The target was a putative 5'(3')-deoxyribonucleotidase.

Target sequence: MTRQRIAIDMDEVLADTLGAVVKAVNERADLNIKMESLNGKKLKHMIPEHEGLVMDILKEPGFFRNLDVMPHAQEVVKQLNEHYDIYIATAAMDVPTSFHDKYEWLLEYFPFLDPQHFVFCGRKNIILADYLIDDNPKQLEIFEGKSIMFTASHNVNEHRFERVSGWRDVKNYFNSIEK

Starting binder sequence: GYKFRVRIGEKEIKRLYKVLEKKTKELKKVIEKLEKGGLSEEEEKRLIEEGMDIMDDIEDIFFQIRSEENNPLYIKLKKIYDELAVKFGKLLQQ

Modelled complex:
């Protein structure tokens, strides 16, 4: 029997990218943006006048290398890896300098994953997988397998997809369908 | 060296400029409706989501045609978009 495949997004799913960007923007532009104010919104749309600063932050060597890991992500992905073929699918084609940092970050925090399964692409519908766990509705709507939406501030008003609120919820979802 | 690189073609660039102009007009309408007010909470949420989607599409187009950054039409449309984006951002902050 062929093991099923789970494709997993990095930013806002495995890594707390938004938290790091908001902190850096607040410090450098002397702002006080609260994570709660981003519910149903994206940072780039709230502060478009700081687009240049945000892009500078994203392009800095080490920014993606030093991101915090989402709660329970390492434990749950390791458990899923025992029963599924895990692929990491990450997109940031306007920040190609991030790819090396993301690769090294994945090696450090997810050393049990096979780097041959890391996919750096723009549109994830080319990935032949049974499940996609992603925060981005635009990726989820074009994916041909089962789309699972990982809760993020910008997607709280989205209702089209199966929703998980964190990695413990992901664990429960896959446990419920394995039986 | 490798002097022939795959680049976005002139026909596709022309098509994307037309799409860009259309989406800019759509964004203006969304902003106008939001500025007028008198919307239900549900209507306001839908317009905010529509505006964010249009902005994402416009930004993707500008990235695709970034080789055009010194073209007068690109510069004109980018300035219009930047002004609309600031207006939209202020609406999100209120």
């Amino acid at each position: 029997m062929t093991r099923q495949r789970i494709a997993i997004d990095m930013d806002e799913v495995l890594a707390d990218t938004l938290g790091a960007v908001v902190k850096a923007v607040n410090e450098r532009a002397d702002l006080n943006i609260k994570m709660e104010s981003l519910n149903g919104k994206k940072l780039k749309h709230m502060i478009p006048e700081h687009e240049g600063l945000v892009m500078d932050i994203l392009k800095e060597p080490g920014f993606f290398r030093n991101l915090d890991v989402m709660p329970h992500a390492q434990e749950v992905v390791k458990q899923l890896n025992e029963h599924y073929d895990i692929y990491i699918a990450t997109a940031a084609m306007d920040v190609p300098t991030s790819f090396h940092d993301k690769y090294e970050w994945l090696l450090e925090y997810f050393p049990f994953l096979d780097p041959q399964h890391f996919v750096f692409c723009g549109r994830k519908n080319i990935i032949l997988a049974d499940y996609l766990i992603d925060d981005n509705p635009k990726q989820l709507e074009i994916f041909e397998g089962k789309s699972i939406m990982f809760t993020a501030s910008h997607n709280v008003n989205e209702h089209r997809f199966e929703r998980v609120s964190g990695w413990r919820d992901v664990k429960n979802y896959f446990n419920s369908i394995e039986k | 060296g490798y002097k022939f690189r795959v680049r976005i073609g002139e026909k596709e660039i022309k098509r994307l400029y037309k799409v860009l102009e259309k989406k800019t007009k759509e964004l203006k309408k969304v902003i106008e409706k939001l500025e007028k007010g008198g919307l239900s909470e549900e209507e306001e949420k839908r317009l905010i989501e529509e505006g964010m989607d249009i902005m994402d599409d416009i930004e993707d187009i500008f990235f695709q045609i970034r080789s055009e950054e010194n073209n007068p039409l690109y510069i004109k449309l980018k300035k219009i978009y930047d002004e609309l984006a600031v207006k939209f951002g202020k609406l999100l902050q209120q």

Every structure here was predicted, and every binding outcome was inferred from those predictions rather than measured.

The first variant, Asp56Thr, replaced a helix 2 aspartate that formed salt bridges with target Lys42 and Lys44 and a hydrogen bond to target His45. It ranked far worse than the starting design, which remained the running best. The binder could no longer be placed with confidence, probably because a neutral, branched threonine could not stand in for a carboxylate shared by two lysines.

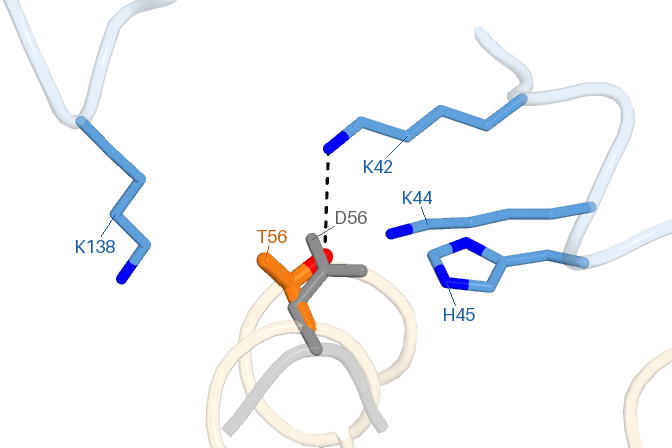
Asp56Thr, with the old side chain in gray, the new one in orange, and target Lys42, Lys44, His45 and Lys138 in blue. Only one of the repeated predictions is pictured each time, with dashes for its possible hydrogen bonds; only those that persist from model to model count as bonds in the text.

Asp56Gln put an amide in place of the same acid beside target Lys42, Lys44 and His45. The swap was predicted to be very harmful and gave no reliable pose. Glutamine can form hydrogen bonds but has no charge, suggesting that polarity alone was not enough here.

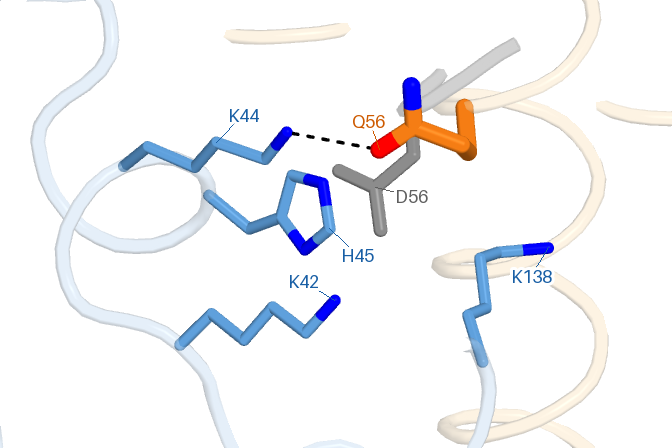
Asp56Gln with target Lys42, Lys44, His45 and Lys138.

On helix 3, Gln93Val changed a residue that lay against target Met46 and hydrogen-bonded to its backbone. This variant was less likely to bind than the start, by the model. Valine only grazed Met46, and its short, nonpolar side chain presumably could not replace glutamine's reach or its hydrogen bond.

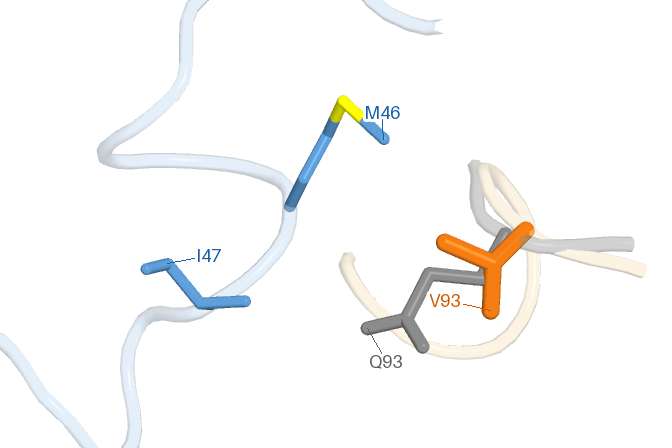
Gln93Val with target Met46 and Ile47.

The next variant combined Asp56Gln, Ala85Leu and Gly89Asn. Binder Asp56 had engaged target Lys42, Lys44 and His45, while on helix 3, Ala85 rested on target Pro48 and Gly89 brushed target His45, Met46 and Pro48. The combination ranked far worse than the start, and no trustworthy complex emerged. Asp56Gln had done as much alone, so the other swaps could not be judged.

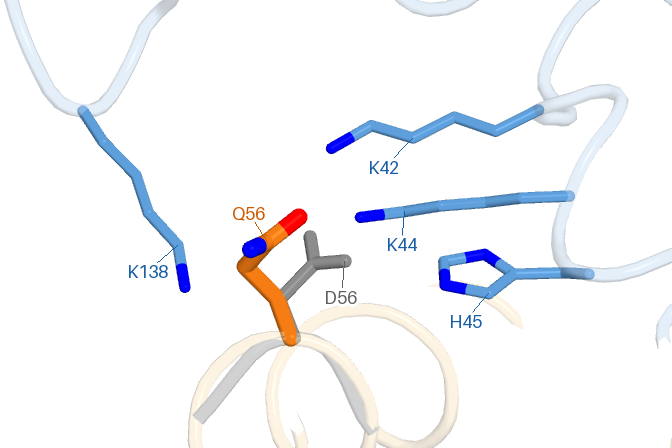
Asp56Gln with target Lys42, Lys44, His45 and Lys138, the variant overlaid on the earlier design's pose.

Glu59Asp, Phe63Arg and Val86Ile also came together. On helix 2, Glu59 had formed a salt bridge with target Lys44 and Phe63 had skimmed target Met93 and Asp94; on helix 3, Val86 just reached target Pro48. The set was expected to reduce affinity and was dropped. The binder sat differently, and none of the new residues kept a consistent target contact. A shorter acid may have fallen short of Lys44, though that swap was never isolated.

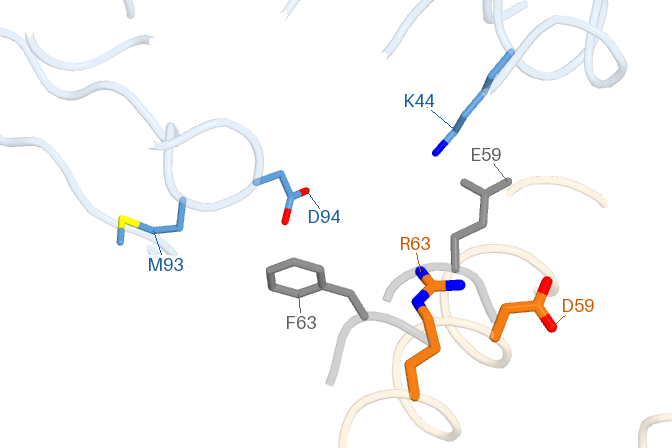
Glu59Asp and Phe63Arg with target Lys44, Met93 and Asp94.

Met52Gln changed a helix 2 methionine nestled against target Lys41 and His45. The variant ranked far better than the start and became the running best. Glutamine kept that packing and added hydrogen bonds to target His45 and the backbone of target Gly40 and Lys42. An amide of similar length probably satisfied polar groups that methionine could only cover, outweighing the loss of packing between binder Phe88 and target His45.

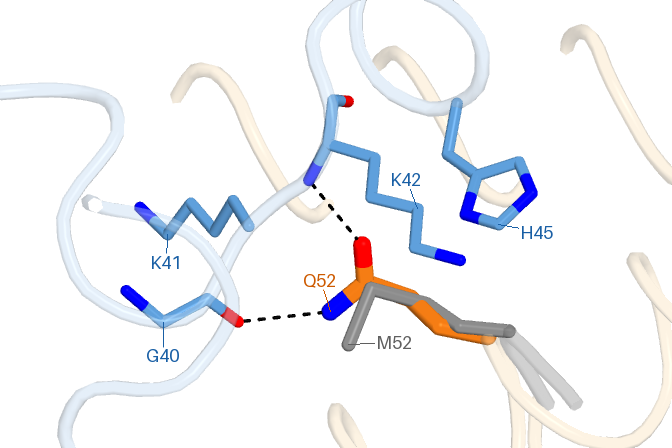
Met52Gln with target Gly40, Lys41, Lys42 and His45.

With Gln52 carried forward, Gly89Tyr added an aromatic ring where helix 3 lightly touched target His45, Met46 and Pro48. By the model, this variant was much less likely to bind than the running best. Its placement became uncertain, plausibly because the helix passed too close to the target to leave room for a ring.

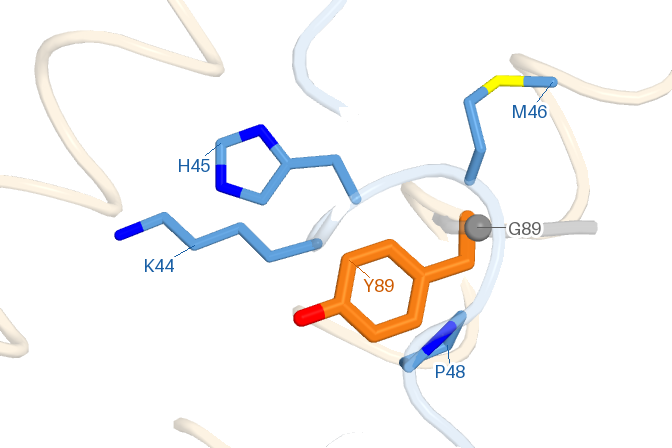
Gly89Tyr with target Lys44, His45, Met46 and Pro48.

Leu92Tyr replaced a helix 3 leucine that fitted against target Lys41, His45 and Met46 and made a backbone hydrogen bond to that lysine. It was expected to reduce affinity sharply and was not kept. No dependable pose was found, suggesting that the larger, rigid side chain and its hydroxyl did not suit the space.

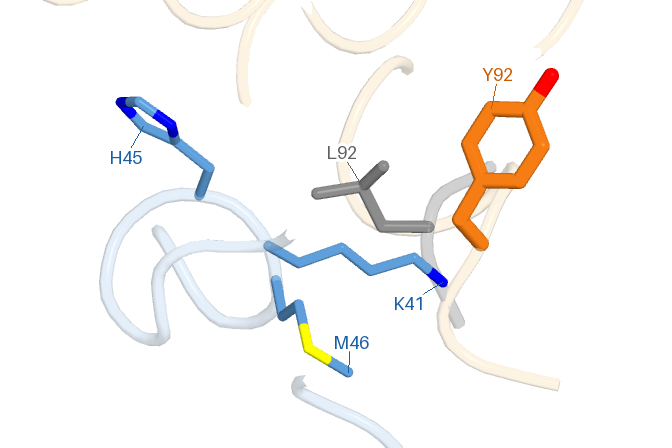
Leu92Tyr with target Lys41, His45 and Met46.

Phe63Ile exchanged a ring in marginal contact with target Asp94 for a smaller aliphatic side chain. The swap was predicted to be helpful and joined Gln52 in the running best. Isoleucine made no persistent contact with the target, so the contacts did not explain the gain.

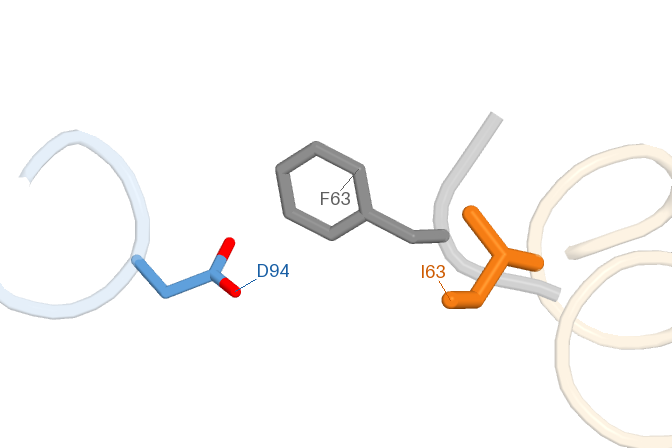
Phe63Ile with target Asp94.

Another variant brought together Glu49Met, Asp53Ser and Asp82Tyr. Binder Glu49, on helix 2, had packed against and hydrogen-bonded to target Asn157, whereas Asp53 on helix 2 and Asp82 on helix 3 had no stable target partner. It ranked better, and all three swaps entered the running best.

Binder Met49 kept the packing without the hydrogen bond, Ser53 hydrogen-bonded to target Lys138, and Tyr82 lay against the target's own Glu49. Elsewhere, binder Asp60 gained a salt bridge with target Arg123, and binder Phe88 returned to target His45. The added contacts, or less crowding of negative charge, may have helped, but no single swap could be credited.

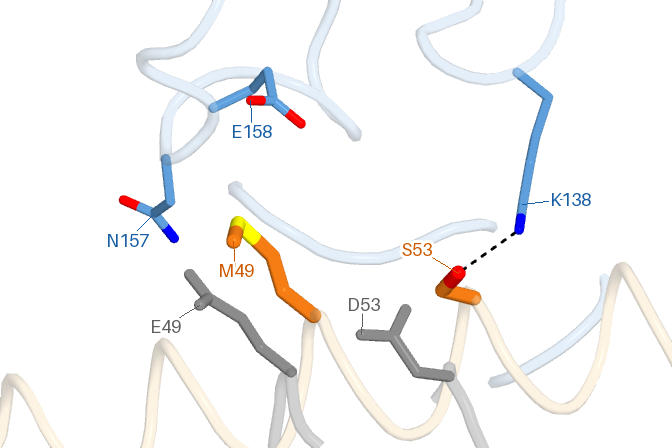
Glu49Met and Asp53Ser with target Lys138, Asn157 and Glu158.

Lys45Leu and Met55Val on helix 2 were tried with Ala85Ile on helix 3. The old residues had rested on target Asn157, His45 and Pro48, respectively. The trio was predicted to be harmful, and the running best stood. Binder Val55 and Ile85 kept their partners, but Leu45 scarcely reached target Asn157 and Phe88 came away from target His45. Looser packing was a possible cause, with each swap's share unresolved.

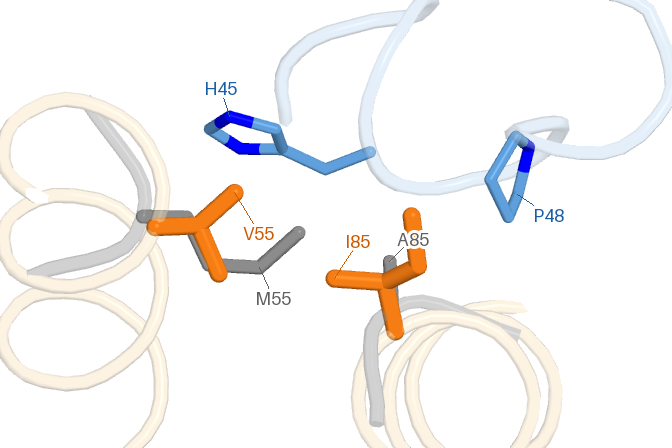
Ala85Ile and Met55Val with target His45 and Pro48.

Glu59Leu, Ala85Lys and Gly89Lys replaced the acid paired with target Lys44, the alanine on target Pro48 and the glycine near target His45, Met46 and Pro48. The variant ranked far worse than the running best and had no convincing bound arrangement. Removing an acid and adding lysines probably suited this lysine-rich stretch poorly, although bulk at binder positions 85 and 89 could also have been responsible.

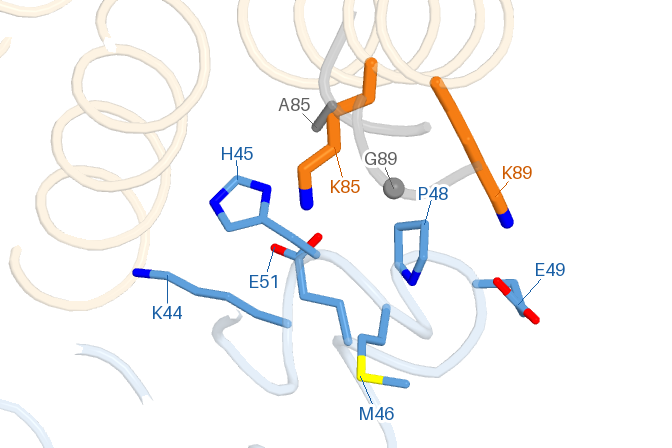
Ala85Lys and Gly89Lys with target Lys44, His45, Met46, Pro48, Glu49 and Glu51.

Lys45Asn shortened and neutralized the binder lysine lying against target Asn157. It was predicted to be harmless, ranking about level, and the running best kept lysine. Asparagine preserved the packing, so this contact apparently needed no positive charge.

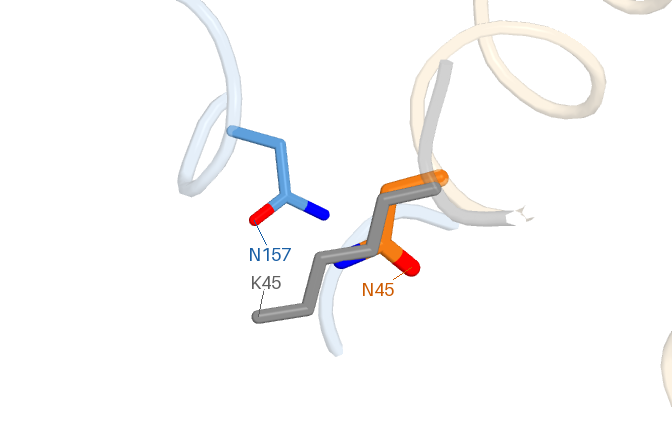
Lys45Asn with target Asn157.

Asp60Glu lengthened the helix 2 acid paired with target Arg123. Expected affinity was about unchanged, and aspartate stayed. Glutamate formed the same salt bridge, perhaps because the flexible arginine could meet an acid of either length.

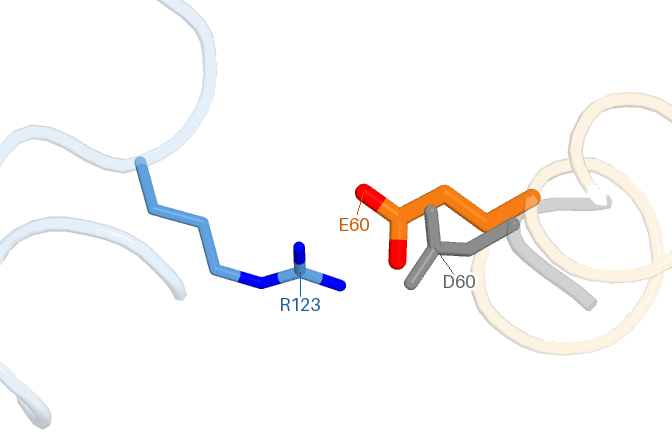
Asp60Glu with target Arg123.

Leu92Phe put a ring without a hydroxyl where leucine touched target Lys41, His45 and Met46. It ranked worse than the running best. Phenylalanine still met target Lys41 and Met46 but lost the His45 packing and the backbone hydrogen bond to Lys41. Together with the tyrosine result, this suggested that a ring fitted poorly and a hydroxyl compounded the problem.

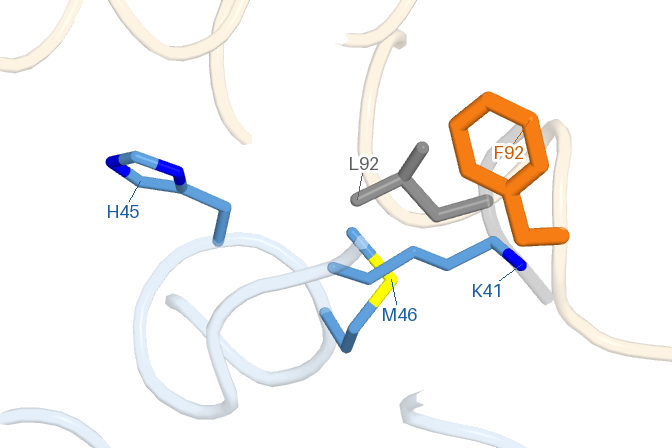
Leu92Phe with target Lys41, His45 and Met46.

The best design overall carried Glu49Met, Met52Gln, Asp53Ser, Phe63Ile and Asp82Tyr. It ranked far better than the start, with a confidently predicted interface.

Final binder sequence: GYKFRVRIGEKEIKRLYKVLEKKTKELKKVIEKLEKGGLSEEEEKRLIMEGQSIMDDIEDIFIQIRSEENNPLYIKLKKIYYELAVKFGKLLQQ

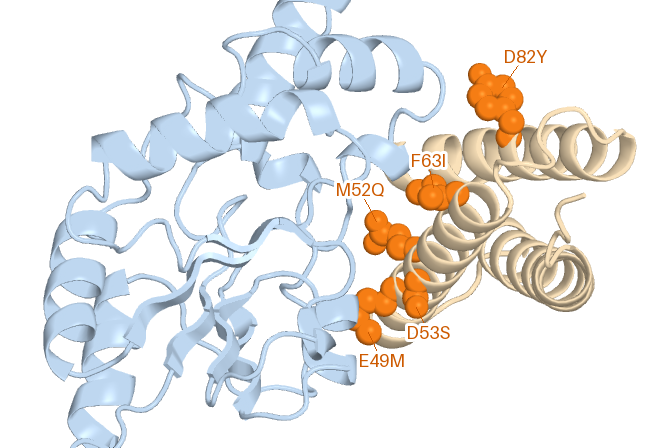
The whole final complex, with the target in pale blue, the binder in pale orange, and side chains that differ from the start as orange spheres.

The predictions favored a binder built around the target stretch from Gly40 to Pro48, with His45 at its center. On helix 2, that meant glutamine at position 52 to bond with the target backbone and aspartate at 56 to pair with target Lys42 and Lys44, supported by Met55 against target His45. Binder acids at 57, 59 and 60 met target Lys138, Lys44 and Arg123, respectively, and either acid served at 60.

On helix 3, the preferred design placed Phe88 against target His45, leucine at 92 across target Lys41, His45 and Met46, and glutamine at 93 within reach of the target backbone. Isoleucine at binder position 63 was favored for unclear reasons, and binder Met49, Ser53 and Tyr82 as a set. The predictions argued against neutral residues at 56, aromatic rings at 89 or 92, and valine at 93. Keeping position 85 small and glutamate at 59 also looked prudent, though that evidence came only from combined swaps.